# Fitting a minibinder to a bacterial cytoplasmic protein

A surface that mixes aromatic rings, aliphatic side chains, acidic groups and exposed backbone poses a problem of matching. A partner must cover the oily patches without leaving polar atoms buried and unpaired. That was the problem here, where the target was a bacterial cytoplasmic protein, or possibly one domain of it, and the binder was an 87-residue helical miniprotein. All structures and outcomes described here were computed by modelling, and no binding was measured experimentally.

Target sequence: MPDYIDAHEFSSNHKEQLSKDKICGCFYCLKIYNPNEIEEWIKDINGTAICPYCGIDSVIGESSGYSITVEFLSKMKKYWF

Starting binder sequence: NKNKKIVKRLLRSSRFLIYAGEEGAAELKKKVDSGEKVTPEELRKILKEAESKPEDSNNKKALEELLEKFRKEMKDIIKEIEEVEKN

Predicted complex (target, then binder):
Amino acid sequence: MPDYIDAHEFSSNHKEQLSKDKICGCFYCLKIYNPNEIEEWIKDINGTAICPYCGIDSVIGESSGYSITVEFLSKMKKYWF
Amino acid sequence: NKNKKIVKRLLRSSRFLIYAGEEGAAELKKKVDSGEKVTPEELRKILKEAESKPEDSNNKKALEELLEKFRKEMKDIIKEIEEVEKN
């Protein structure tokens, strides 16, 4: 049951995966949206999304294998923040 | 201003938000917005506090990797600030 702990690793270096997803969400501001709304990327090895609503690099996409729901994102927020 | 630009990179970091907390991030944001400089010493204090927190033994690997990412990120930022402040 530590899946919201392991999910954090899917919030970076994920530009290729996110670009193929239809749904992603931010585990800080809890907004859920299409990755095509992402305008800013950290230029690390593979690209890391910046949430267009809160400006934090805390975005995970459906390709992570985790449910992109307010419930799951809220659990991530509560654990990490 | 170069200090402001460098510090803004921390304000988008989830690692910084995790380890400095919302209060620490808000304090840094307040300085950035007012034009007040953020010093290497302030950032070193935040890093030392993060390094001194006990680790959860059940999630040791994930937490150790995250802390190491944070340490590297902070050290890079501190070095950049020190270099621009040599002027």
């Amino acid at each position: 049951m530590p899946d919201y702990i392991d999910a954090h690793e899917f919030s970076s270096n994920h530009k290729e995966q996110l670009s193929k997803d239809k749904i992603c969400g931010c585990f800080y501001c809890l907004k859920i949206y299409n990755p095509n709304e992402i305008e800013e990327w950290i230029k690390d090895i593979n690209g890391t999304a910046i949430c267009p609503y809160c400006g934090i690099d805390s975005v995970i996409g459906e390709s992570s294998g985790y449910s992109i729901t307010v419930e799951f994102l809220s659990k991530m927020k509560k654990y990490w923040f | 201003n170069k200090n402001k630009k460098i510090v803004k990179r921390l304000l988008r970091s989830s690692r910084f938000l995790i380890y400095a907390g919302e209060e620490g991030a808000a304090e840094l944001k307040k300085k950035v917005d007012s034009g007040e400089k953020v010093t290497p010493e302030e950032l070193r204090k935040i890093l030392k506090e993060a390094e001194s927190k006990p680790e959860d033994s059940n999630n040791k690997k994930a937490l150790e990797e995250l802390l190491e990412k944070f340490r590297k990120e902070m050290k890079d930022i501190i070095k950049e600030i020190e270099e621009v402040e040599k002027n």

In the starting model, binder Arg12, Ser14 and Arg15 gathered around target Asp57. Binder Leu17, Ile18, Leu63 and Leu66 covered a nonpolar surface formed by target Tyr28, Ile56, Trp80 and Phe81. Binder Asn59 lay against target Ile5, while binder Glu22 and Lys69 hydrogen-bonded to target Tyr28 and Ser12, respectively. A script chose the substitutions, and each step was made on the best design so far and compared with it.

## Step 1: E65K

E65K left the score about where it was and was not kept. Binder Glu65, in helix 5, had no lasting contact with the target, whereas lysine formed a salt bridge with target Glu9. The charges were complementary, but an exposed ion pair competes with water, which may explain why it brought no clear gain.

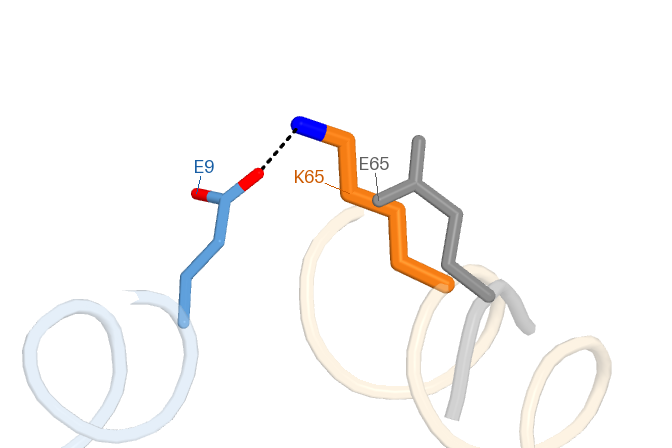
E65K is shown with the old side chain in gray, the new one in orange and the target's Glu9 in blue. These views use one predicted model apiece and draw its polar contacts as dashes; the description keeps to bonds found in a majority of the models.

## Step 2: R12L

R12L was inferior by the score and was discarded. Binder Arg12, in helix 1, had made a salt bridge with target Glu40, rested on Ile50 and shared a backbone-to-backbone hydrogen bond with Asp57. Leucine kept the backbone bond but gave up the other two contacts and leaned on target Ile42 instead. Exchanging one nonpolar partner for another was apparently not an even trade, although the charge had changed too.

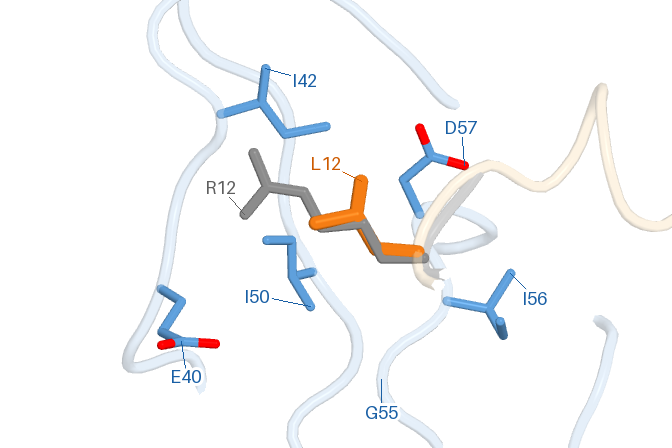
R12L is shown with target Glu40, Ile42, Ile50 and Asp57.

## Step 3: S13H

With S13H, the design was inferior by the score, so serine stayed. This binder loop residue had only grazed target Ile56 and Asp57. Histidine hydrogen-bonded to Asp57, and binder Ser14 gained contact with target Phe81, but binder Arg15 lost its salt bridge to Asp57. The larger ring may have disturbed an already crowded polar site.

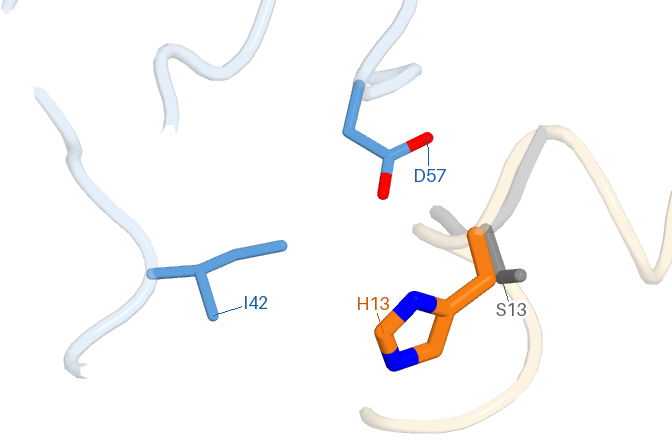
S13H is shown with target Ile42 and Asp57.

## Step 4: R12K

The score scarcely distinguished R12K from the best design so far, and arginine was retained. Lysine preserved the salt bridge to target Glu40, the contact with Ile50 and the backbone bond to Asp57, and also lay against Glu40. Both residues carry a positive charge on a flexible hydrocarbon stem, which probably made them interchangeable here.

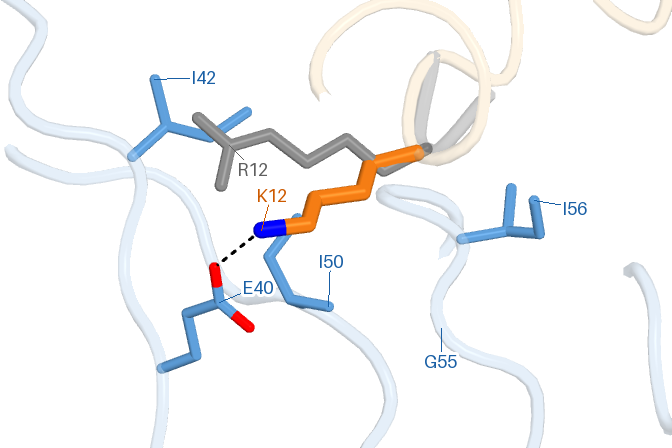
R12K is shown with target Glu40, Ile42 and Ile50.

## Step 5: N59Y

N59Y came out roughly level by the score and was not adopted. Asn59, in a binder loop, had touched target Ile5. The tyrosine ring spread across Met1, Pro2 and Ile5, and binder Ala62 also reached Met1. Chain ends are often mobile, so extra contact with the target's N terminus may have been worth little.

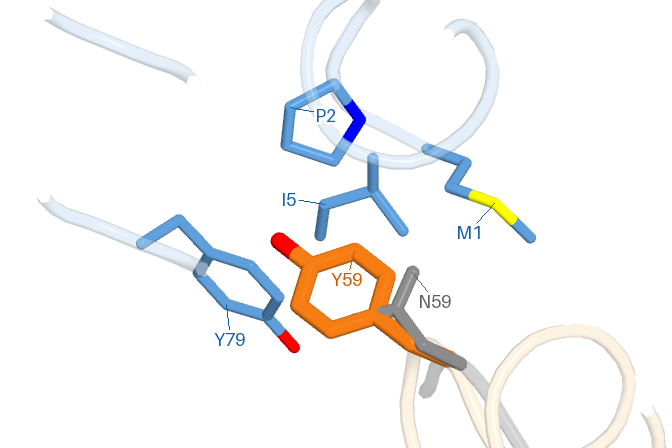
N59Y is shown with target Met1, Pro2, Ile5 and Tyr79.

## Step 6: L17G

L17G proved inferior by the score and was dropped. From helix 2, binder Leu17 had nestled against target Tyr28, Ile56 and Phe81. Glycine merely brushed Phe81, and binder Asn59 lost contact with target Ile5. Removing the side chain probably left a hydrophobic patch uncovered, and glycine's flexibility may also have weakened the helix.

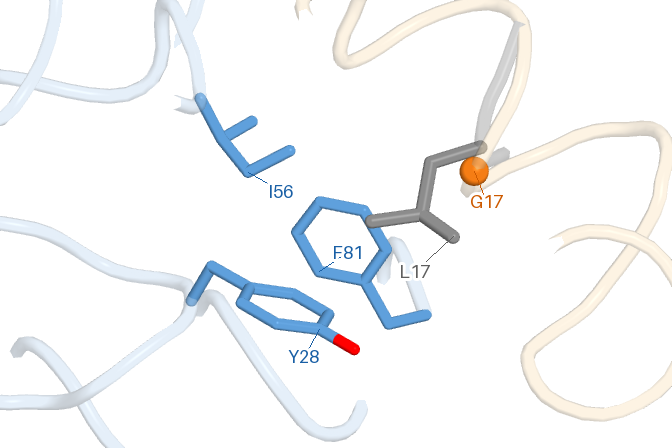
L17G is shown with target Tyr28, Ile56 and Phe81.

## Step 7: R15K

R15K made no appreciable difference to the score, and Arg15 remained. This helix 2 arginine had formed a salt bridge with target Asp57, whereas lysine made only a glancing contact with target His8. The bridge therefore seemed dispensable, at least when a long, positive side chain remained.

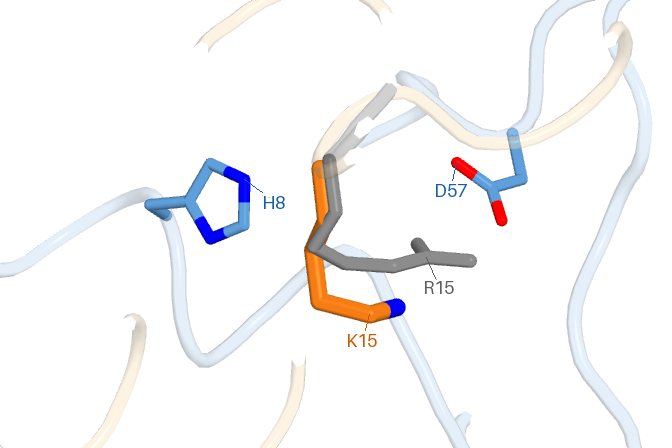
R15K is shown with target His8 and Asp57.

## Step 8: L66D

The L66D variant was inferior by the score and was set aside. Binder Leu66, in helix 5, had lain against target Trp80. Aspartate lost that contact and placed a negative charge near target Glu9, while the bridge from binder Arg15 to target Asp57 disappeared. Lost hydrophobic cover and repulsion between two acids were both plausible causes.

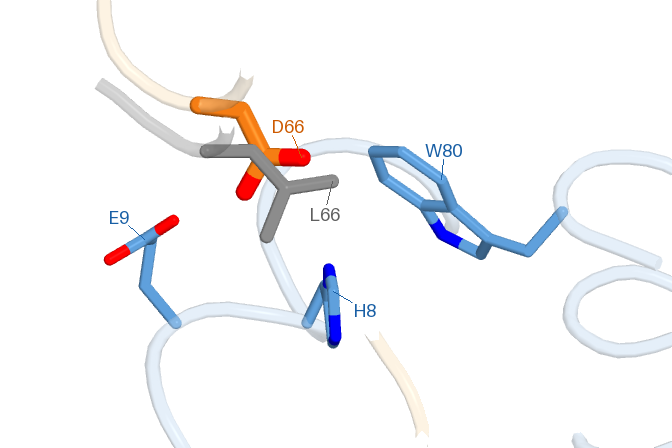
L66D is shown with target His8, Glu9 and Trp80.

## Step 9: R15H

R15H gave a design inferior by the score, and it was not kept. Like lysine, histidine lost the salt bridge to target Asp57 and hardly reached His8; elsewhere, binder Asn59 gained contact with target Tyr79. The missing bridge could not explain why the two replacements fared differently. Histidine's mostly neutral charge or its poorer fit in a helix may have mattered.

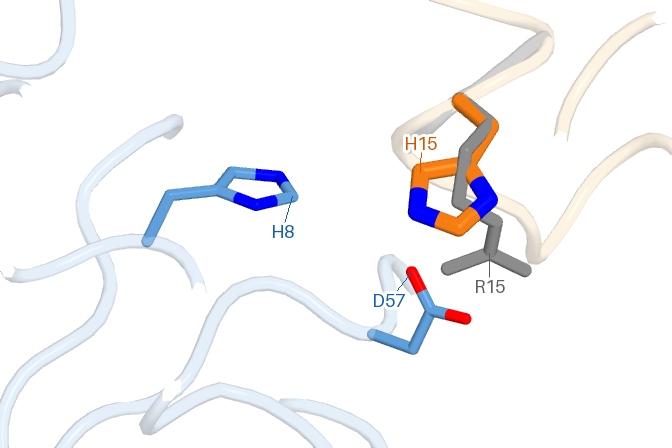
R15H is shown with target His8 and Asp57.

## Step 10: L17W and L66Y

Together, L17W and L66Y were inferior by the score, and neither went forward. Binder Trp17 met the same target residues as leucine had: Tyr28, Ile56 and Phe81. Binder Tyr66 left target Trp80 to lie against His8 and hydrogen-bond with it. The binder also lost its contacts from Arg15 to Asp57, Asn59 to Ile5 and Leu63 to Trp80. These scattered losses suggested that added bulk had shifted the binder, but neither ring could be blamed individually.

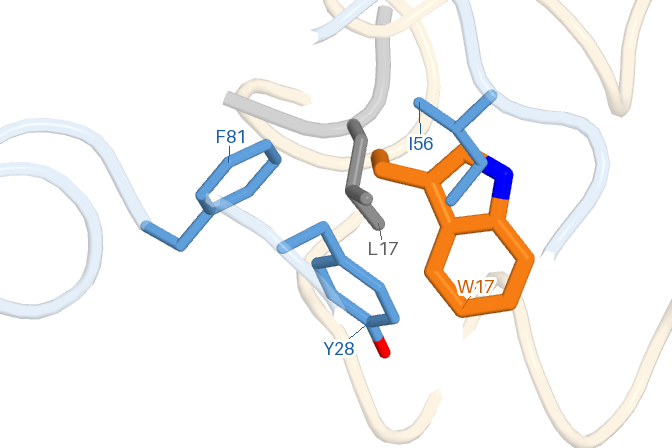
L17W is shown with target Tyr28, Ile56 and Phe81.

## Step 11: R12Y and L17V

Together, R12Y and L17V were superior by the score, and this became the best design so far. Binder Tyr12 gave up the salt bridge to target Glu40 but held on to Ile50 and the backbone bond to Asp57. The smaller binder Val17 still touched target Tyr28 and Phe81, though no longer Ile56, and binder Ser14 gained contact with Phe81. Helix 2 may have settled more comfortably, but the gain could not be assigned to either substitution. The Glu40 bridge, at least, was evidently not required.

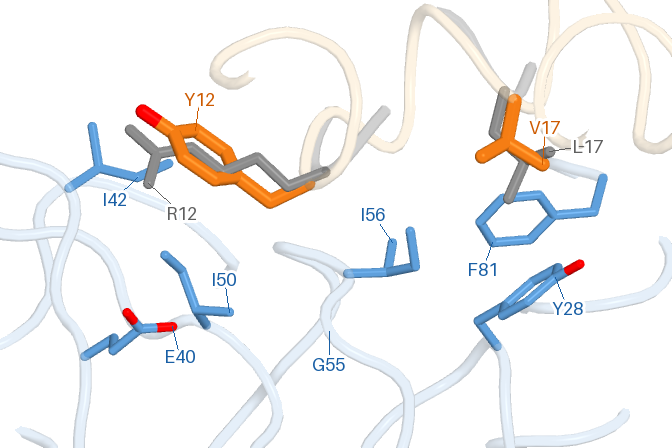
R12Y and L17V are shown with target Tyr28, Glu40, Ile50, Ile56 and Phe81.

## Step 12: L63K

L63K was superior by the score and was carried forward. In the design from step 11, binder Leu63 in helix 5 only skimmed target Tyr79. Lysine lay against both Tyr79 and Trp80 and hydrogen-bonded to the Tyr79 backbone. Its two-part chemistry probably suited this spot, since the hydrocarbon stem could cover aromatic surface while the amino group reached a carbonyl oxygen.

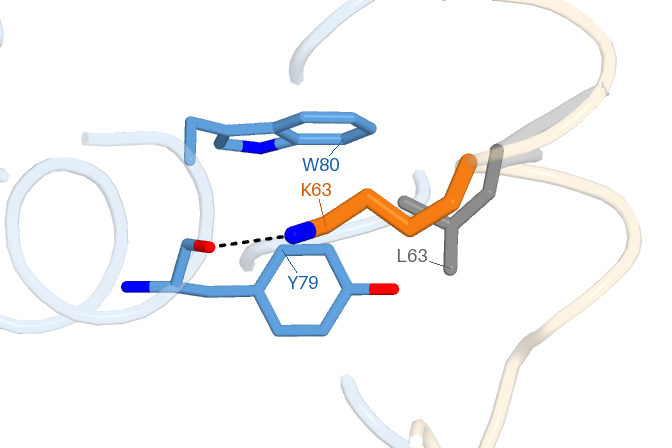
L63K is shown with target Tyr79 and Trp80.

## Step 13: I18R and E22Y

Combining I18R with E22Y was far inferior by the score, and both were rejected. Binder Ile18, in helix 2, had covered target Trp80 and Phe81. Arginine kept Trp80 and hydrogen-bonded to the backbone of Tyr79 and Trp80, but lost Phe81. In helix 3, binder Tyr22 scarcely met target Tyr28, to which Glu22 had been hydrogen-bonded.

Binder Asn59 gained contact with target Tyr79, while binder Lys63 lost its bond to that residue's backbone. The arginine may have competed with Lys63, although its effect could not be separated from that of losing Glu22.

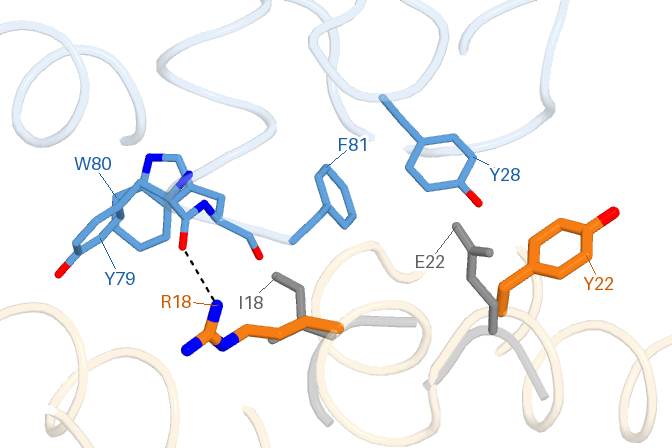
I18R and E22Y are shown with target Tyr28, Tyr79, Trp80 and Phe81.

## Step 14: Y12S

By the score, Y12S was superior, and it joined the best design so far. Binder Ser12 made the same contacts as tyrosine, touching target Ile50 and keeping the backbone bond to Asp57, so the contacts did not explain the gain. One possibility was that a small side chain let the two backbones meet more easily while still reaching Ile50, which leucine had failed to do.

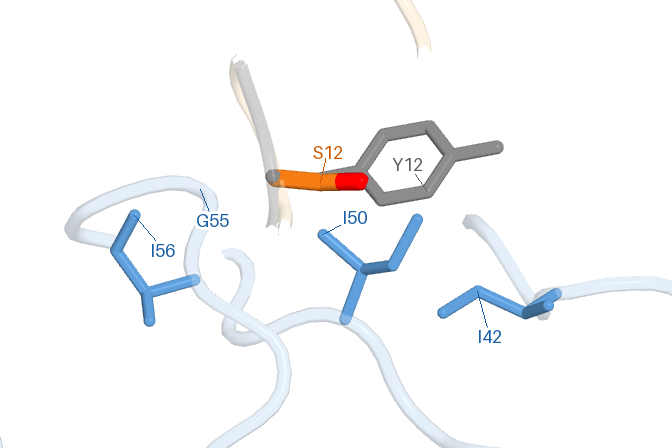
Y12S is shown with target Ile42, Ile50, Gly55 and Ile56.

## Step 15: S14T

S14T turned out inferior by the score, so Ser14 was retained. This helix 2 serine hydrogen-bonded to target Asp57 through both its backbone and its side chain, and touched Phe81. Threonine kept all of this and added a bond to the Asp57 backbone, while binder Ser12 gained one to the backbone of target Gly55. Nothing in these contacts accounted for the decline, though threonine's extra methyl group may have strained a tight fit.

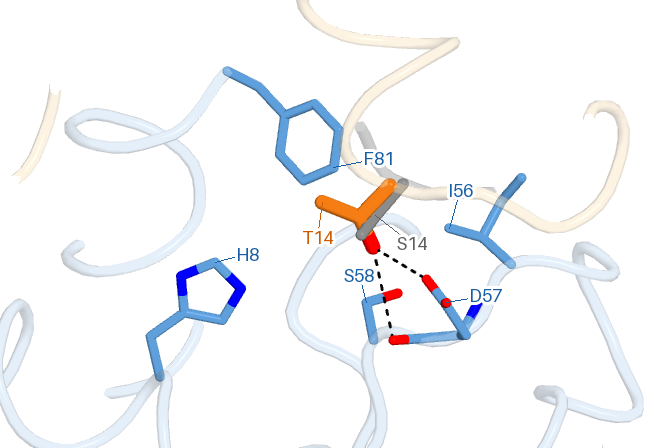
S14T is shown with target His8, Ile56, Asp57, Ser58 and Phe81.

## Step 16: A62K and K63A

The design carrying A62K and K63A was far inferior by the score and was abandoned. Binder Ala62, in helix 5, had lightly touched target Ile5, Tyr79 and Trp80. Lysine there met Met1 and Ile5 and formed a salt bridge with Glu9, but binder Ala63 made none of Lys63's contacts with Tyr79 and Trp80. Binder Ser12 lost target Ile50 and gained a bond to the Gly55 backbone, and binder Asn59 lost target Ile5. Losing Lys63 plausibly contributed, in line with step 12, but bulk at position 62 could also have hurt.

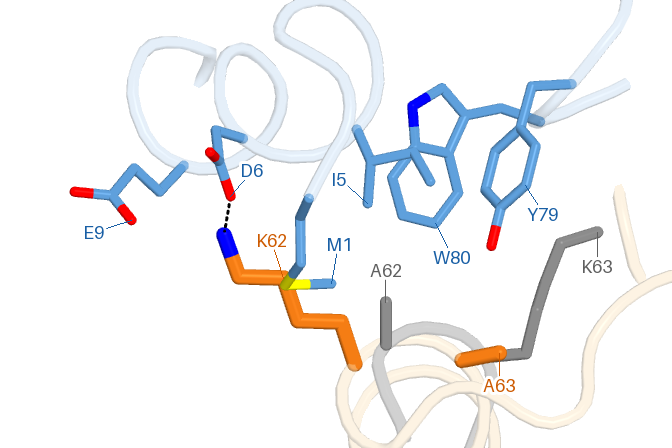
A62K and K63A are shown with target Met1, Ile5, Glu9, Tyr79 and Trp80.

## Step 17: S12L and N59H

S12L with N59H was inferior by a wide margin on the score, and neither was kept. As in step 2, binder Leu12 traded target Ile50 for Ile42 while preserving the backbone bond to Asp57. Binder Asn59 by now touched target Ile5 and bonded through its backbone to Tyr79; histidine kept both contacts and also lay against Pro2 and Tyr79. The earlier result made leucine a likely contributor, without clearing histidine.

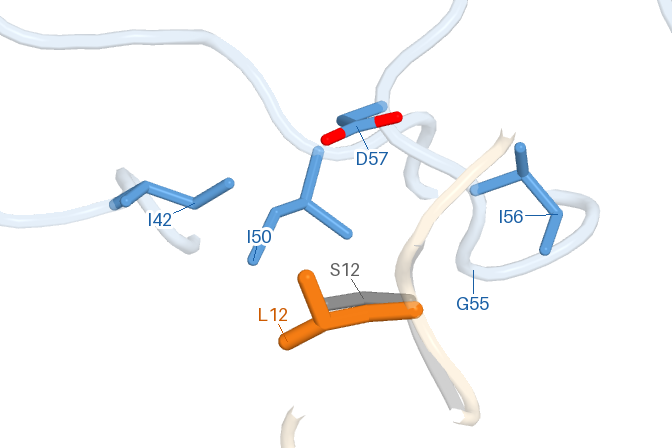
S12L is shown with target Ile42, Ile50 and Asp57.

## Step 18: S12R and S57E

Pairing S12R with S57E was inferior by the score, so both serines stayed. Binder Arg12 restored the salt bridge to target Glu40 and kept the Ile50 and Asp57 contacts. Binder Ser57, in a loop, had grazed target Tyr79, whereas glutamate found no steady partner, and binder Asn59 lost its backbone bond to Tyr79. Either substitution could have been responsible, but regaining the bridge did not offset the cost.

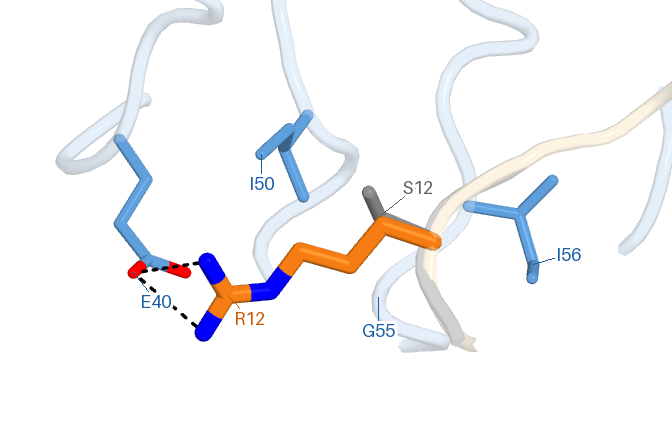
S12R is shown with target Glu40, Ile50, Gly55 and Ile56.

## Step 19: K63I

K63I was inferior by the score, leaving lysine in place. Binder Ile63 still touched target Tyr79 but lost Trp80 and could not hydrogen-bond to the Tyr79 backbone through its side chain. Binder Asn59 also lost its bond to Tyr79. As with leucine, a purely nonpolar side chain seemed to lack the reach and polar tip that suited this position.

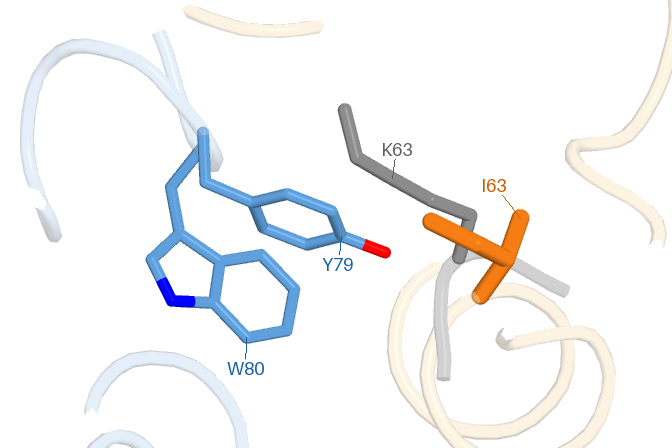
K63I is shown with target Tyr79 and Trp80.

## The resulting design

The best design overall came from step 14 and differed from the start by R12S, L17V and L63K. It was far superior to the starting design by the score, and its interface was predicted with confidence.

Final binder sequence: NKNKKIVKRLLSSSRFVIYAGEEGAAELKKKVDSGEKVTPEELRKILKEAESKPEDSNNKKAKEELLEKFRKEMKDIIKEIEEVEKN

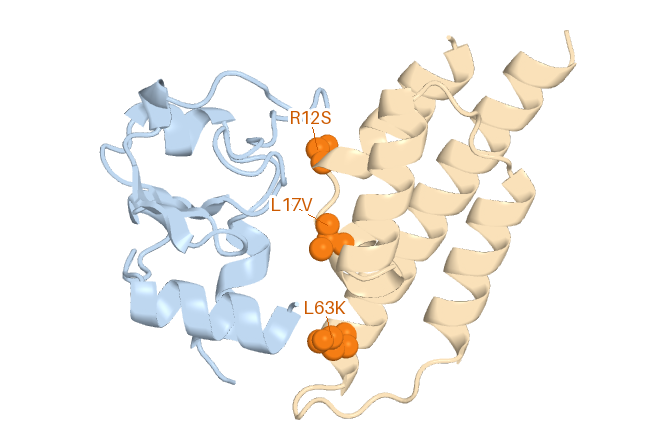
The whole final complex is shown with the target in pale blue, the binder in pale orange and the side chains that differ from the start as orange spheres.

## What this target wants from a binder

Around target Asp57, the predictions favored small polar residues and backbone hydrogen bonding. Serine was preferred at binder position 12, where it also touched target Ile50, and at position 14, where even threonine was inferior. Position 15 accepted arginine or lysine.

Against target Tyr28, Trp80 and Phe81, the favored design used medium-sized nonpolar side chains: binder Val17, Ile18 and Leu66. Binder Glu22 added a hydrogen bond to Tyr28. Support for valine over leucine, and for Ile18 and Glu22, came only from paired substitutions. At target Tyr79 and Trp80, the predictions favored binder Lys63 for its long stem and hydrogen-bonding tip, with binder Asn59 nearby contacting Ile5 and Tyr79.

The predictions argued against leucine at binder position 12, histidine at 13 or 15, glycine at 17, aspartate at 66, and large rings at 17 and 66 together. Salt bridges to target Glu9 or Glu40 and extra contact with the target's N terminus brought no evident gain in predicted binding. The models favored a close fit at Asp57 and the aromatic patch over simply adding contacts.